The binder covered a mostly helical surface on a Cyanophyceae anti-sigma factor antagonist. At its centre, a loop bearing a phenylalanine and an aspartate led into a helix rich in small residues. A nonpolar patch of leucine and methionine lay on one side, and a more polar edge with glutamine and arginine on the other.

Target sequence: MANTVEVIKLSGVFGGPQAQEFRQTISELVQGGTKALLLDCGNVTFIDSSGLGALVVALKTVRAGGGQLYLCNIPKQMMMLFELTSMDKVFQILKDAEEFFSLKLPPQQTSN

Starting design, an 80-residue minibinder with three helices: MEELTEEEKALIGRILLDAAKIFTAYELELDEEFRRFDLRVLALVDAIRQGDEKAFSRLKEFYVKFKKFIKRVRRELNPQ

Folding the sequences together gives this model.
């Protein structure tokens, strides 16, 4: 049973095997009912295009499950890649985890 | 680190986005050849930012080879 609100801390090199494990984790959280997911990127030291691709897949997976994906604490190298690919306009980027927890989660007012 | 020109940003962004799409579409994140493309692109980007006058020309040459490589991968893995 996954929580409706989850935080994942990414660290180190984000690409290759780390990206594959991340995609699996996101799929499991969404299947378990997660509706608000924060990726804390503060300890990421490097990201490549495979990592970027995994983030795009994660966004699609979360949205398909009816949820919202947020990122925070994006380091300079990662933000450079986002700006170069216009992904800074695609993802919802917050300053830090404190901003995330100050959000009011949108009510999921579907036909329950 | 030096500011990138608009032309440099456009090419770098295109290469990174094309690579991300291929990784996503064909699950190639563990493929050694594609990982080496990423390392080469990022090294060339760093060289451009440090003022290496030949790095952007090398990136343009690399992109030509990369697009041919992408076309071959698409034909081999998902022919139309």
């Amino acid at each position: 049973m996954a929580n409706t609100v989850e935080v994942i801390k990414l660290s180190g090199v984000f690409g290759g095997p780390q990206a594959q494990e991340f995609r699996q984790t996101i799929s499991e959280l969404v299947q378990g009912g997660t509706k608000a997911l924060l990726l804390d990127c503060g300890n990421v030291t490097f990201i490549d295009s495979s990592g970027l691709g995994a983030l795009v897949v994660a966004l699609k997976t979360v949205r398909a499950g009816g949820g919202q994906l947020y990122l925070c604490n994006i380091p300079k190298q990662m933000m450079m890649l986002f700006e170069l690919t216009s992904m800074d306009k695609v993802f919802q980027i917050l300053k830090d985890a404190e901003e995330f927890f100050s959000l009011k989660l949108p009510p999921q007012q579907t036909s329950n | 680190m030096e500011e990138l020109t608009e032309e440099e940003k456009a090419l770098i962004g295109r290469i990174l986005l094309d690579a991300a799409k291929i990784f996503t579409a064909y699950e190639l994140e563990l493929d050694e050849e594609f990982r080496r493309f990423d390392l080469r692109v990022l090294a060339l980007v760093d060289a451009i930012r440090q003022g290496d006058e030949k790095a952007f020309s090398r990136l343009k040459e690399f992109y030509v080879k990369f697009k041919k490589f992408i076309k071959r991968v698409r034909r081999e893995l998902n022919p139309q």

All structures were computer models, and every effect on binding was a prediction from scoring those models, not a measurement. Each design was made from, and compared with, the best design up to that point, called the parent.

## Design 1: A20S

A20S was predicted to be tolerated, scoring about level with the starting design, which remained the parent. In the binder's first helix, Ala20 had rested against target Ser49 and Leu52. Serine only grazed those residues and Gly53. The added hydroxyl formed no hydrogen bond to the target, so the extra polarity apparently bought nothing.

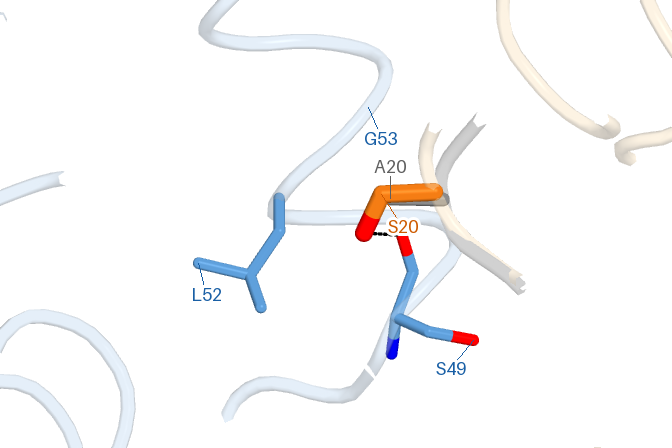
A20S beside target Ser49, Leu52 and Gly53, with the old side chain in gray, the new one in orange and target residues in blue. In every panel, a dashed line is a polar contact in that particular model; the text follows the consensus of the predictions, so the two can differ.

## Design 2: A19N

With A19N, predicted binding was greatly improved, and this design became the parent. Both alanine and asparagine at this first-helix position made only glancing contact with target Ser49. Elsewhere, binder Asp38 stopped pressing against target Asp48. Easing the contact between two negative charges could have helped, but the contacts did not clearly account for so large a gain.

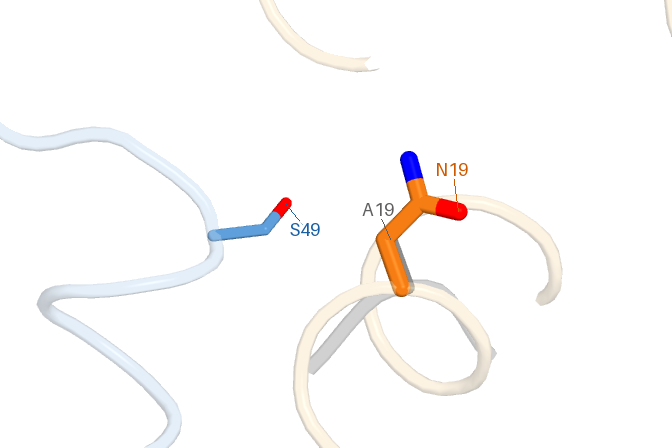
A19N and target Ser49.

## Design 3: E2R+A20I

E2R+A20I scored above the parent and was carried forward. Binder position 2 had no lasting contact with the target as either glutamate or arginine. Ile20 kept the contacts that alanine had made with target Ser49 and Leu52, and binder Glu27 gained a salt bridge to target Arg23. A larger aliphatic side chain plausibly filled the space beside the leucine better, although neither substitution was tested alone.

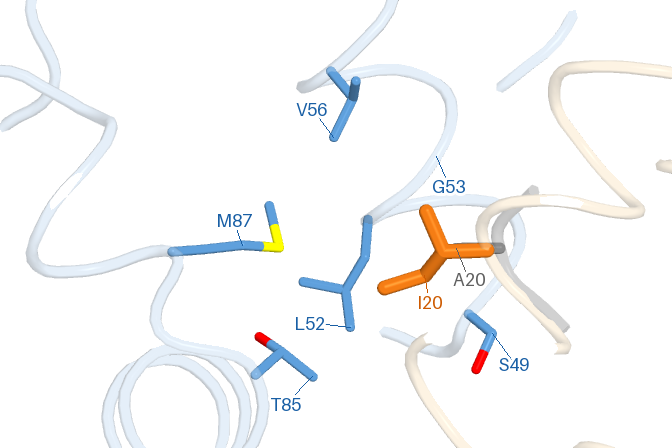
A20I among target Ser49, Leu52, Gly53, Val56, Thr85 and Met87.

## Design 4: N19A

The reversion N19A was inferior by the score, so the parent kept Asn19. The light touch on target Ser49 was unaltered. In the loop after the binder's first helix, however, Glu29 lost its salt bridge to target Arg23, and Leu30 came away from target Pro17 and Gln20. Position 19 may therefore have acted indirectly, through the seating of the binder.

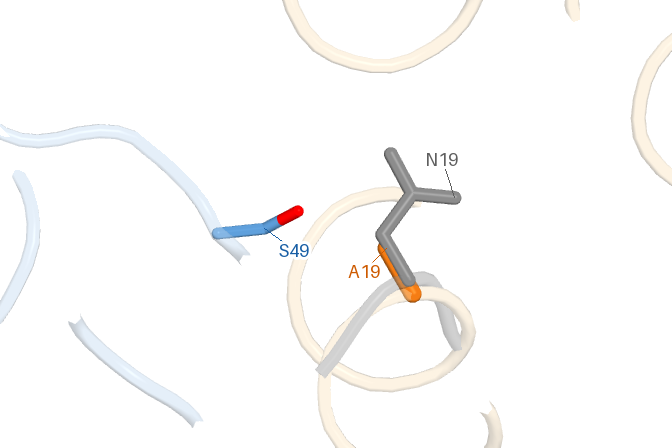
N19A next to target Ser49.

## Design 5: D38E+L39K

D38E+L39K was predicted to be highly damaging and was not retained. In the binder's second helix, Glu38 preserved the aspartate's hydrogen bonds to target Ser49 and stayed near the like charge of Asp48. Leu39 had lain against target Phe46, whereas lysine found no stable partner. Binder Arg35 also lost its contact with target Gly16 and its salt bridge to Asp48. Taking a nonpolar neighbour from the aromatic ring was a likely cost, but the longer acid could also have contributed.

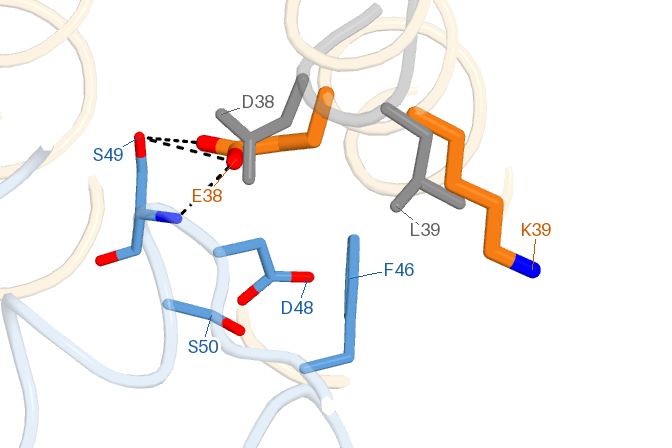
D38E+L39K with target Phe46, Asp48, Ser49 and Ser50.

## Design 6: F23V

F23V was predicted to be advantageous and gave the next parent. Phe23, in the binder's first helix, had covered target Ser49 and Ser50, while valine reached only Ser50. The gain came despite the loss of salt bridges from binder Glu27 and Arg35 to target Arg23 and Asp48, respectively. A compact side chain seemed to suit these small polar residues better than a bulky ring.

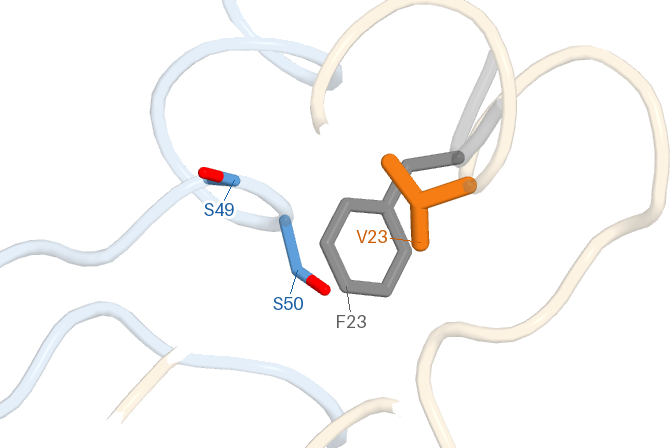
F23V beside target Ser49 and Ser50.

## Design 7: T24N

Predicted binding was essentially unchanged by T24N, and the parent stood. Binder Thr24 had sat against target Gly53, where the absence of a side chain leaves the backbone accessible. Asparagine kept that contact and added a hydrogen bond to the backbone. The bond may only have repaid the cost of stripping water from the amide.

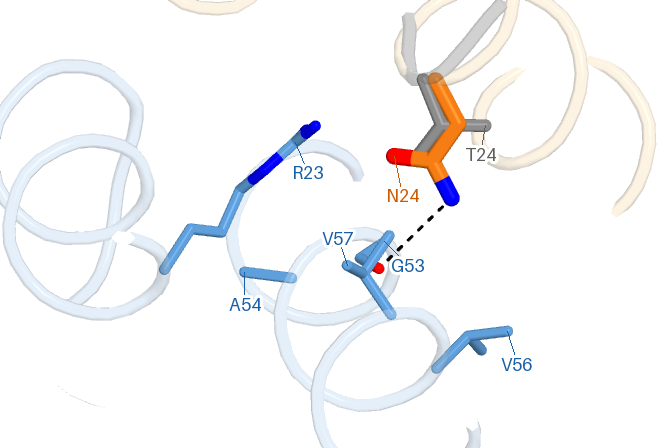
T24N with target Gly53 and the nearby Arg23, Ala54, Val56 and Val57.

## Design 8: V23I+E29A+L39A+R49F

V23I+E29A+L39A+R49F scored far below the parent and was dropped. Binder Ile23 added contact with target Ser49, and binder Phe49 reached target Leu84 as well as Met80. On the other hand, Ala29 gave up the salt bridge to target Arg23 and the contact with Ser50, Ala39 fell short of target Phe46, and binder Thr24 left Gly53. The two truncations to alanine probably outweighed the new packing, though their shares could not be separated.

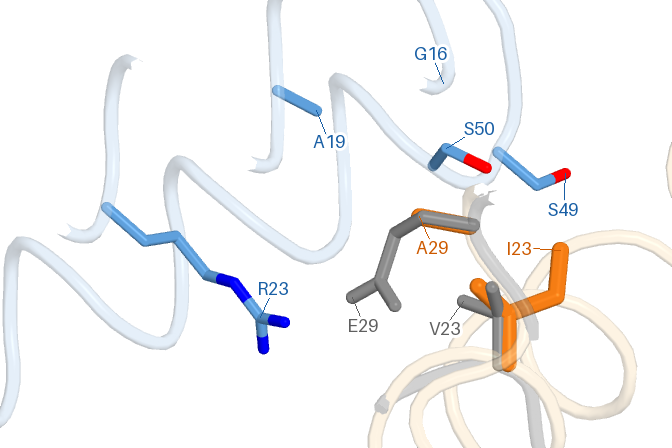
V23I+E29A with target Gly16, Ala19, Arg23, Ser49 and Ser50.

## Design 9: V23Y+R49V

V23Y+R49V reduced predicted binding and was set aside. Binder Tyr23 spanned target Ser49 and Ser50 and made a backbone hydrogen bond with target Arg23, but binder Glu29 lost its hold on Gly16, Arg23 and Ser50. In the second helix, Val49 only brushed target Met80, which the long arginine side chain had lain against. Either the return of an aromatic ring or the shorter reach toward the methionine could have been responsible.

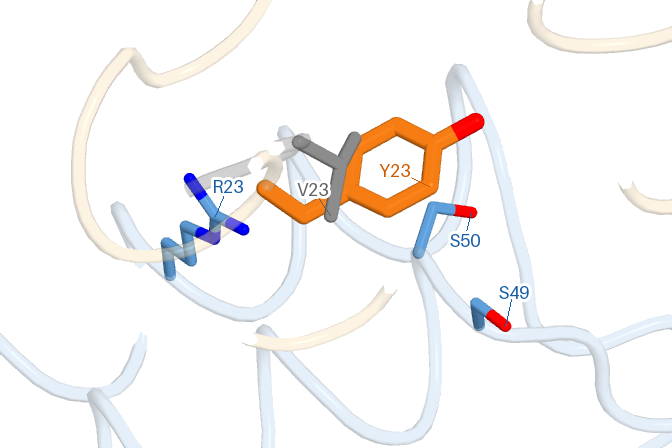
V23Y near target Arg23, Ser49 and Ser50.

## Design 10: N19A+T24N+F62L+N78G

N19A+T24N+F62L+N78G was superior by the score, and all four substitutions passed into the new parent. Binder Asn24 again bonded to the backbone of target Gly53, Ala19 stayed marginal to target Ser49, and positions 62 and 78 made no persistent target contact before or after. Binder Asp38 regained contact with target Asp48, while Ile20 withdrew from Ser49. Singly, N19A had scored below its parent and T24N had been neutral, and the contacts did not explain the combined gain. An effect of the other two substitutions on the binder's own fold was possible.

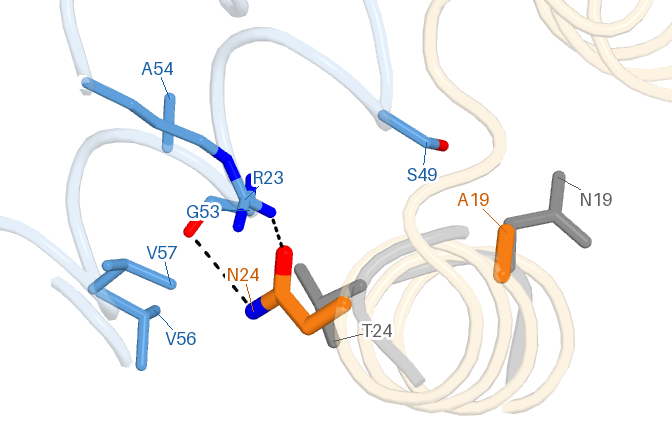
N19A+T24N with target Arg23, Ser49, Gly53, Ala54, Val56 and Val57.

## Design 11: D18E+A19M+L30N+L77Y

D18E+A19M+L30N+L77Y was predicted to be harmless but did not displace the parent. Binder Met19 made fuller contact with target Ser49 than alanine had. Asn30 exchanged the leucine's packing against target Pro17 and Gln20 for a hydrogen bond to Gln20, and binder positions 18 and 77 stayed out of the interface. The effects were presumably small or offsetting.

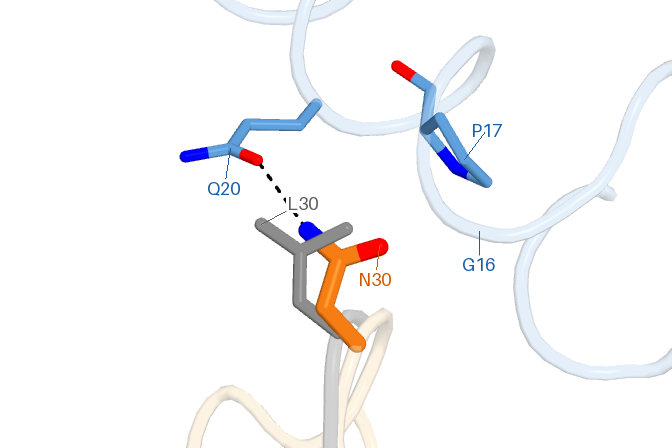
L30N beside target Gly16, Pro17 and Gln20.

## Design 12: L17Y

L17Y scored about the same as the parent and was not adopted. Binder Leu17 had leaned on target Thr85, which tyrosine merely skimmed, and the adjacent Leu16 lost contact with target Leu84. This part of the first helix appeared to tolerate somewhat looser packing.

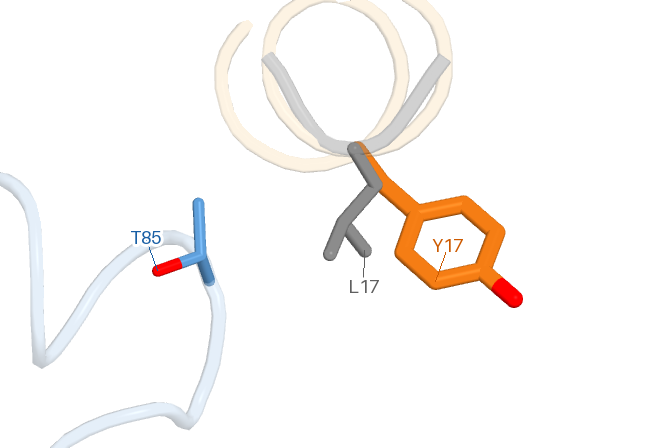
L17Y and target Thr85.

## Design 13: L30N

On its own, L30N left predicted binding unchanged, and the parent kept leucine. The binder loop again traded its packing on target Pro17 and Gln20 for a hydrogen bond to Gln20. At this edge of the site, a polar interaction seemed to be worth about as much as a nonpolar one.

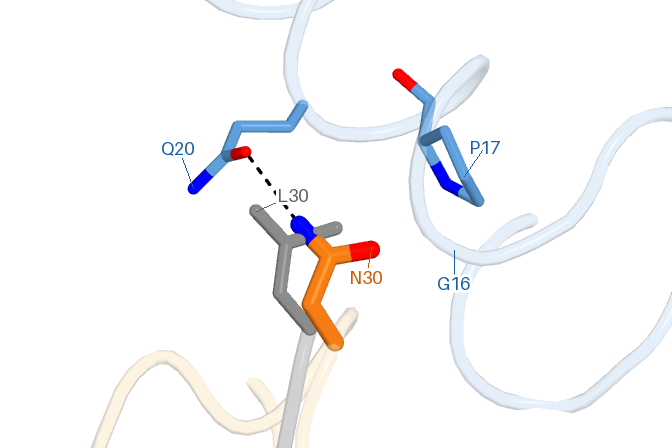
L30N with target Gly16, Pro17 and Gln20.

## Design 14: L4K+R35E

L4K+R35E was predicted to be severely harmful and was discarded. The binder could not be placed reliably on the target, so no new contacts could be assigned. In the parent, Leu4 had rested on target Leu84, and Arg35 had lightly touched target Pro17. Lysine would put a charge against the nonpolar patch, and glutamate might repel target Asp48, an earlier partner of Arg35. Either could have disrupted the interface.

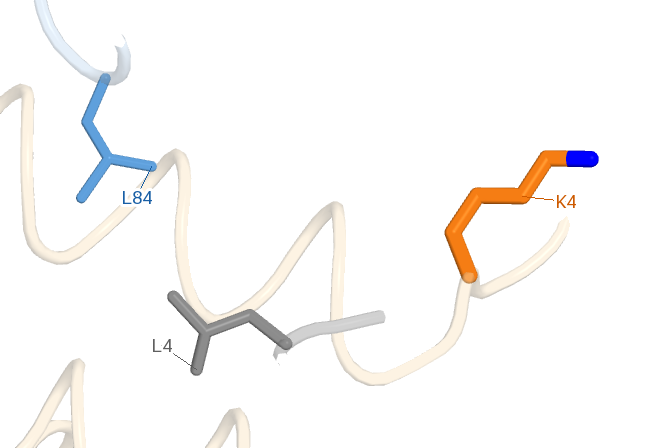
L4K beside target Leu84, with the variant overlaid on the parent's pose.

## Design 15: L30D

L30D was predicted to be tolerated, with no gain over the parent, which was kept. Like asparagine, binder Asp30 formed a hydrogen bond to target Gln20 in place of the leucine's contacts with Pro17 and Gln20. The position thus appeared to accept even a negative charge.

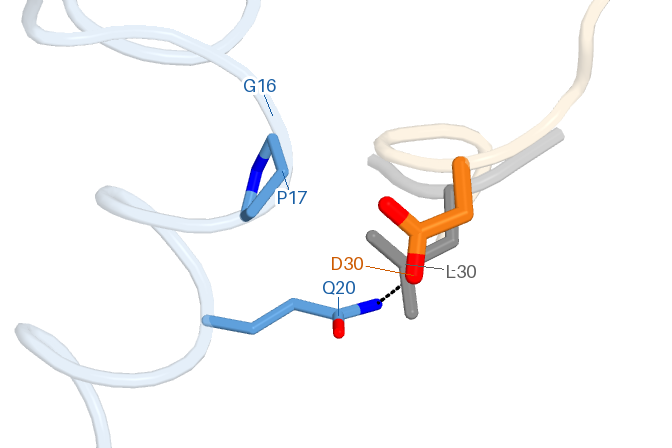
L30D near target Gly16, Pro17 and Gln20.

## Design 16: A19M+L30N+R35G+V41L

A19M+L30N+R35G+V41L scored level with the parent and was not carried forward. Binder Met19 only grazed target Ser49 this time, Asn30 bonded to target Gln20, and position 41 remained outside the interface. Gly35 lost the arginine's faint contact with target Pro17. Arg35 therefore seemed dispensable here, suggesting that design 14 had suffered from the new acid, from L4K or from both.

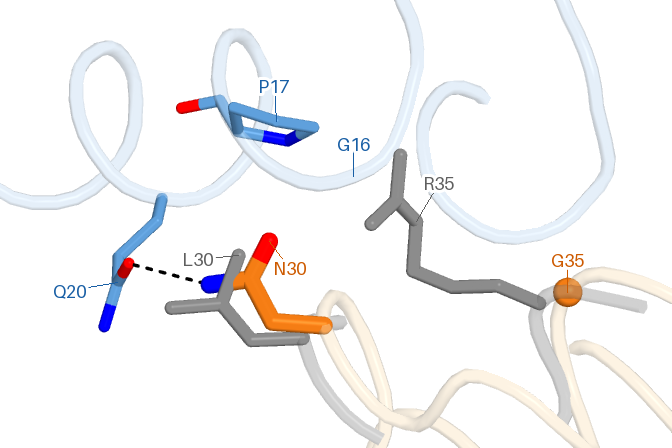
L30N+R35G with target Gly16, Pro17 and Gln20.

## Design 17: L17R+I20S+F34H+D38Y

Predicted binding was sharply reduced by L17R+I20S+F34H+D38Y, and the parent was retained. Modelling yielded no trustworthy arrangement of the complex. In the parent, Leu17 had met target Thr85, Ile20 had covered Leu52 and Gly53, and Phe34 had brushed Ser49 and Ser50. Binder Asp38 had hydrogen-bonded to the backbone of both serines and to the Ser49 side chain. A bulky tyrosine was unlikely to reproduce those bonds, and two aliphatic contact residues had become polar, but no single substitution could be blamed.

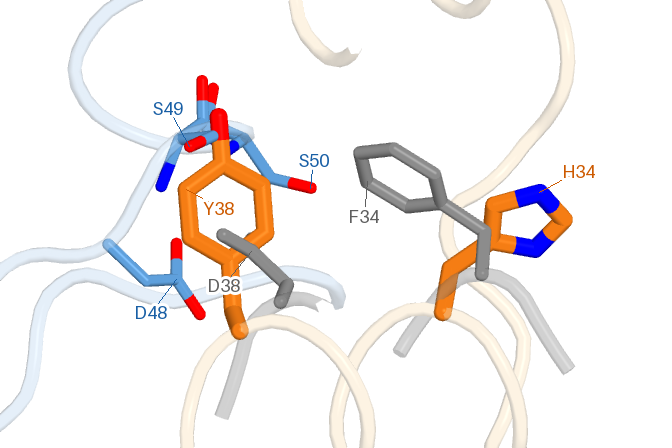
F34H+D38Y near target Asp48, Ser49 and Ser50, with the variant overlaid on the parent's pose.

## The resulting binder

Design 10 was the best overall. It scored far above the starting design, from which it differed by E2R+A20I+F23V+T24N+F62L+N78G, and its interface was predicted with confidence.

Final sequence: MRELTEEEKALIGRILLDAIKIVNAYELELDEEFRRFDLRVLALVDAIRQGDEKAFSRLKELYVKFKKFIKRVRRELGPQ

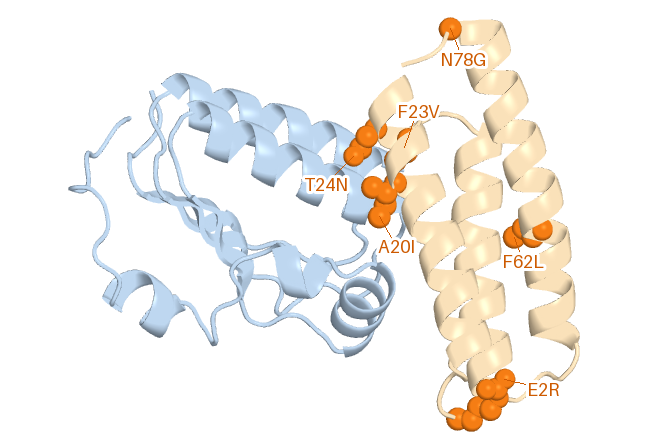
The whole final complex, with the target in pale blue, the binder in pale orange and the side chains that differ from the starting design as orange spheres.

## What the predictions favored

At the centre of the site, the predictions favored designs with an aliphatic Ile20 over target Leu52 and Gly53, and a compact Val23 against Ser50. Binder position 24 accepted threonine or asparagine. The best designs all kept Asp38, whose short carboxylate suited the backbone at the start of the target's Ser49 helix despite the nearby Asp48. They also kept Leu39 and Leu42 on target Phe46, although Leu42 was never varied.

On the nonpolar flank, binder Leu4, Leu16 and Leu17 and the long side chains of Lys9 and Arg49 covered target Met80, Leu84 and Thr85, with tyrosine tolerated at position 17. On the polar flank, binder Glu29 paired with target Arg23, and every design that lost this salt bridge scored below its parent. Binder position 30 could be leucine, asparagine or aspartate. Position 19 favored asparagine over alanine in direct comparisons, even though the best design carried alanine.

The predictions argued against an aromatic ring at binder position 23. On the less direct evidence of combined substitutions, they also argued against removing the acid at 29, replacing Asp38, shortening or charging Leu39, and placing lysine at 4 or an acid at 35. An added hydrogen bond or contact was not in itself enough to improve predicted binding.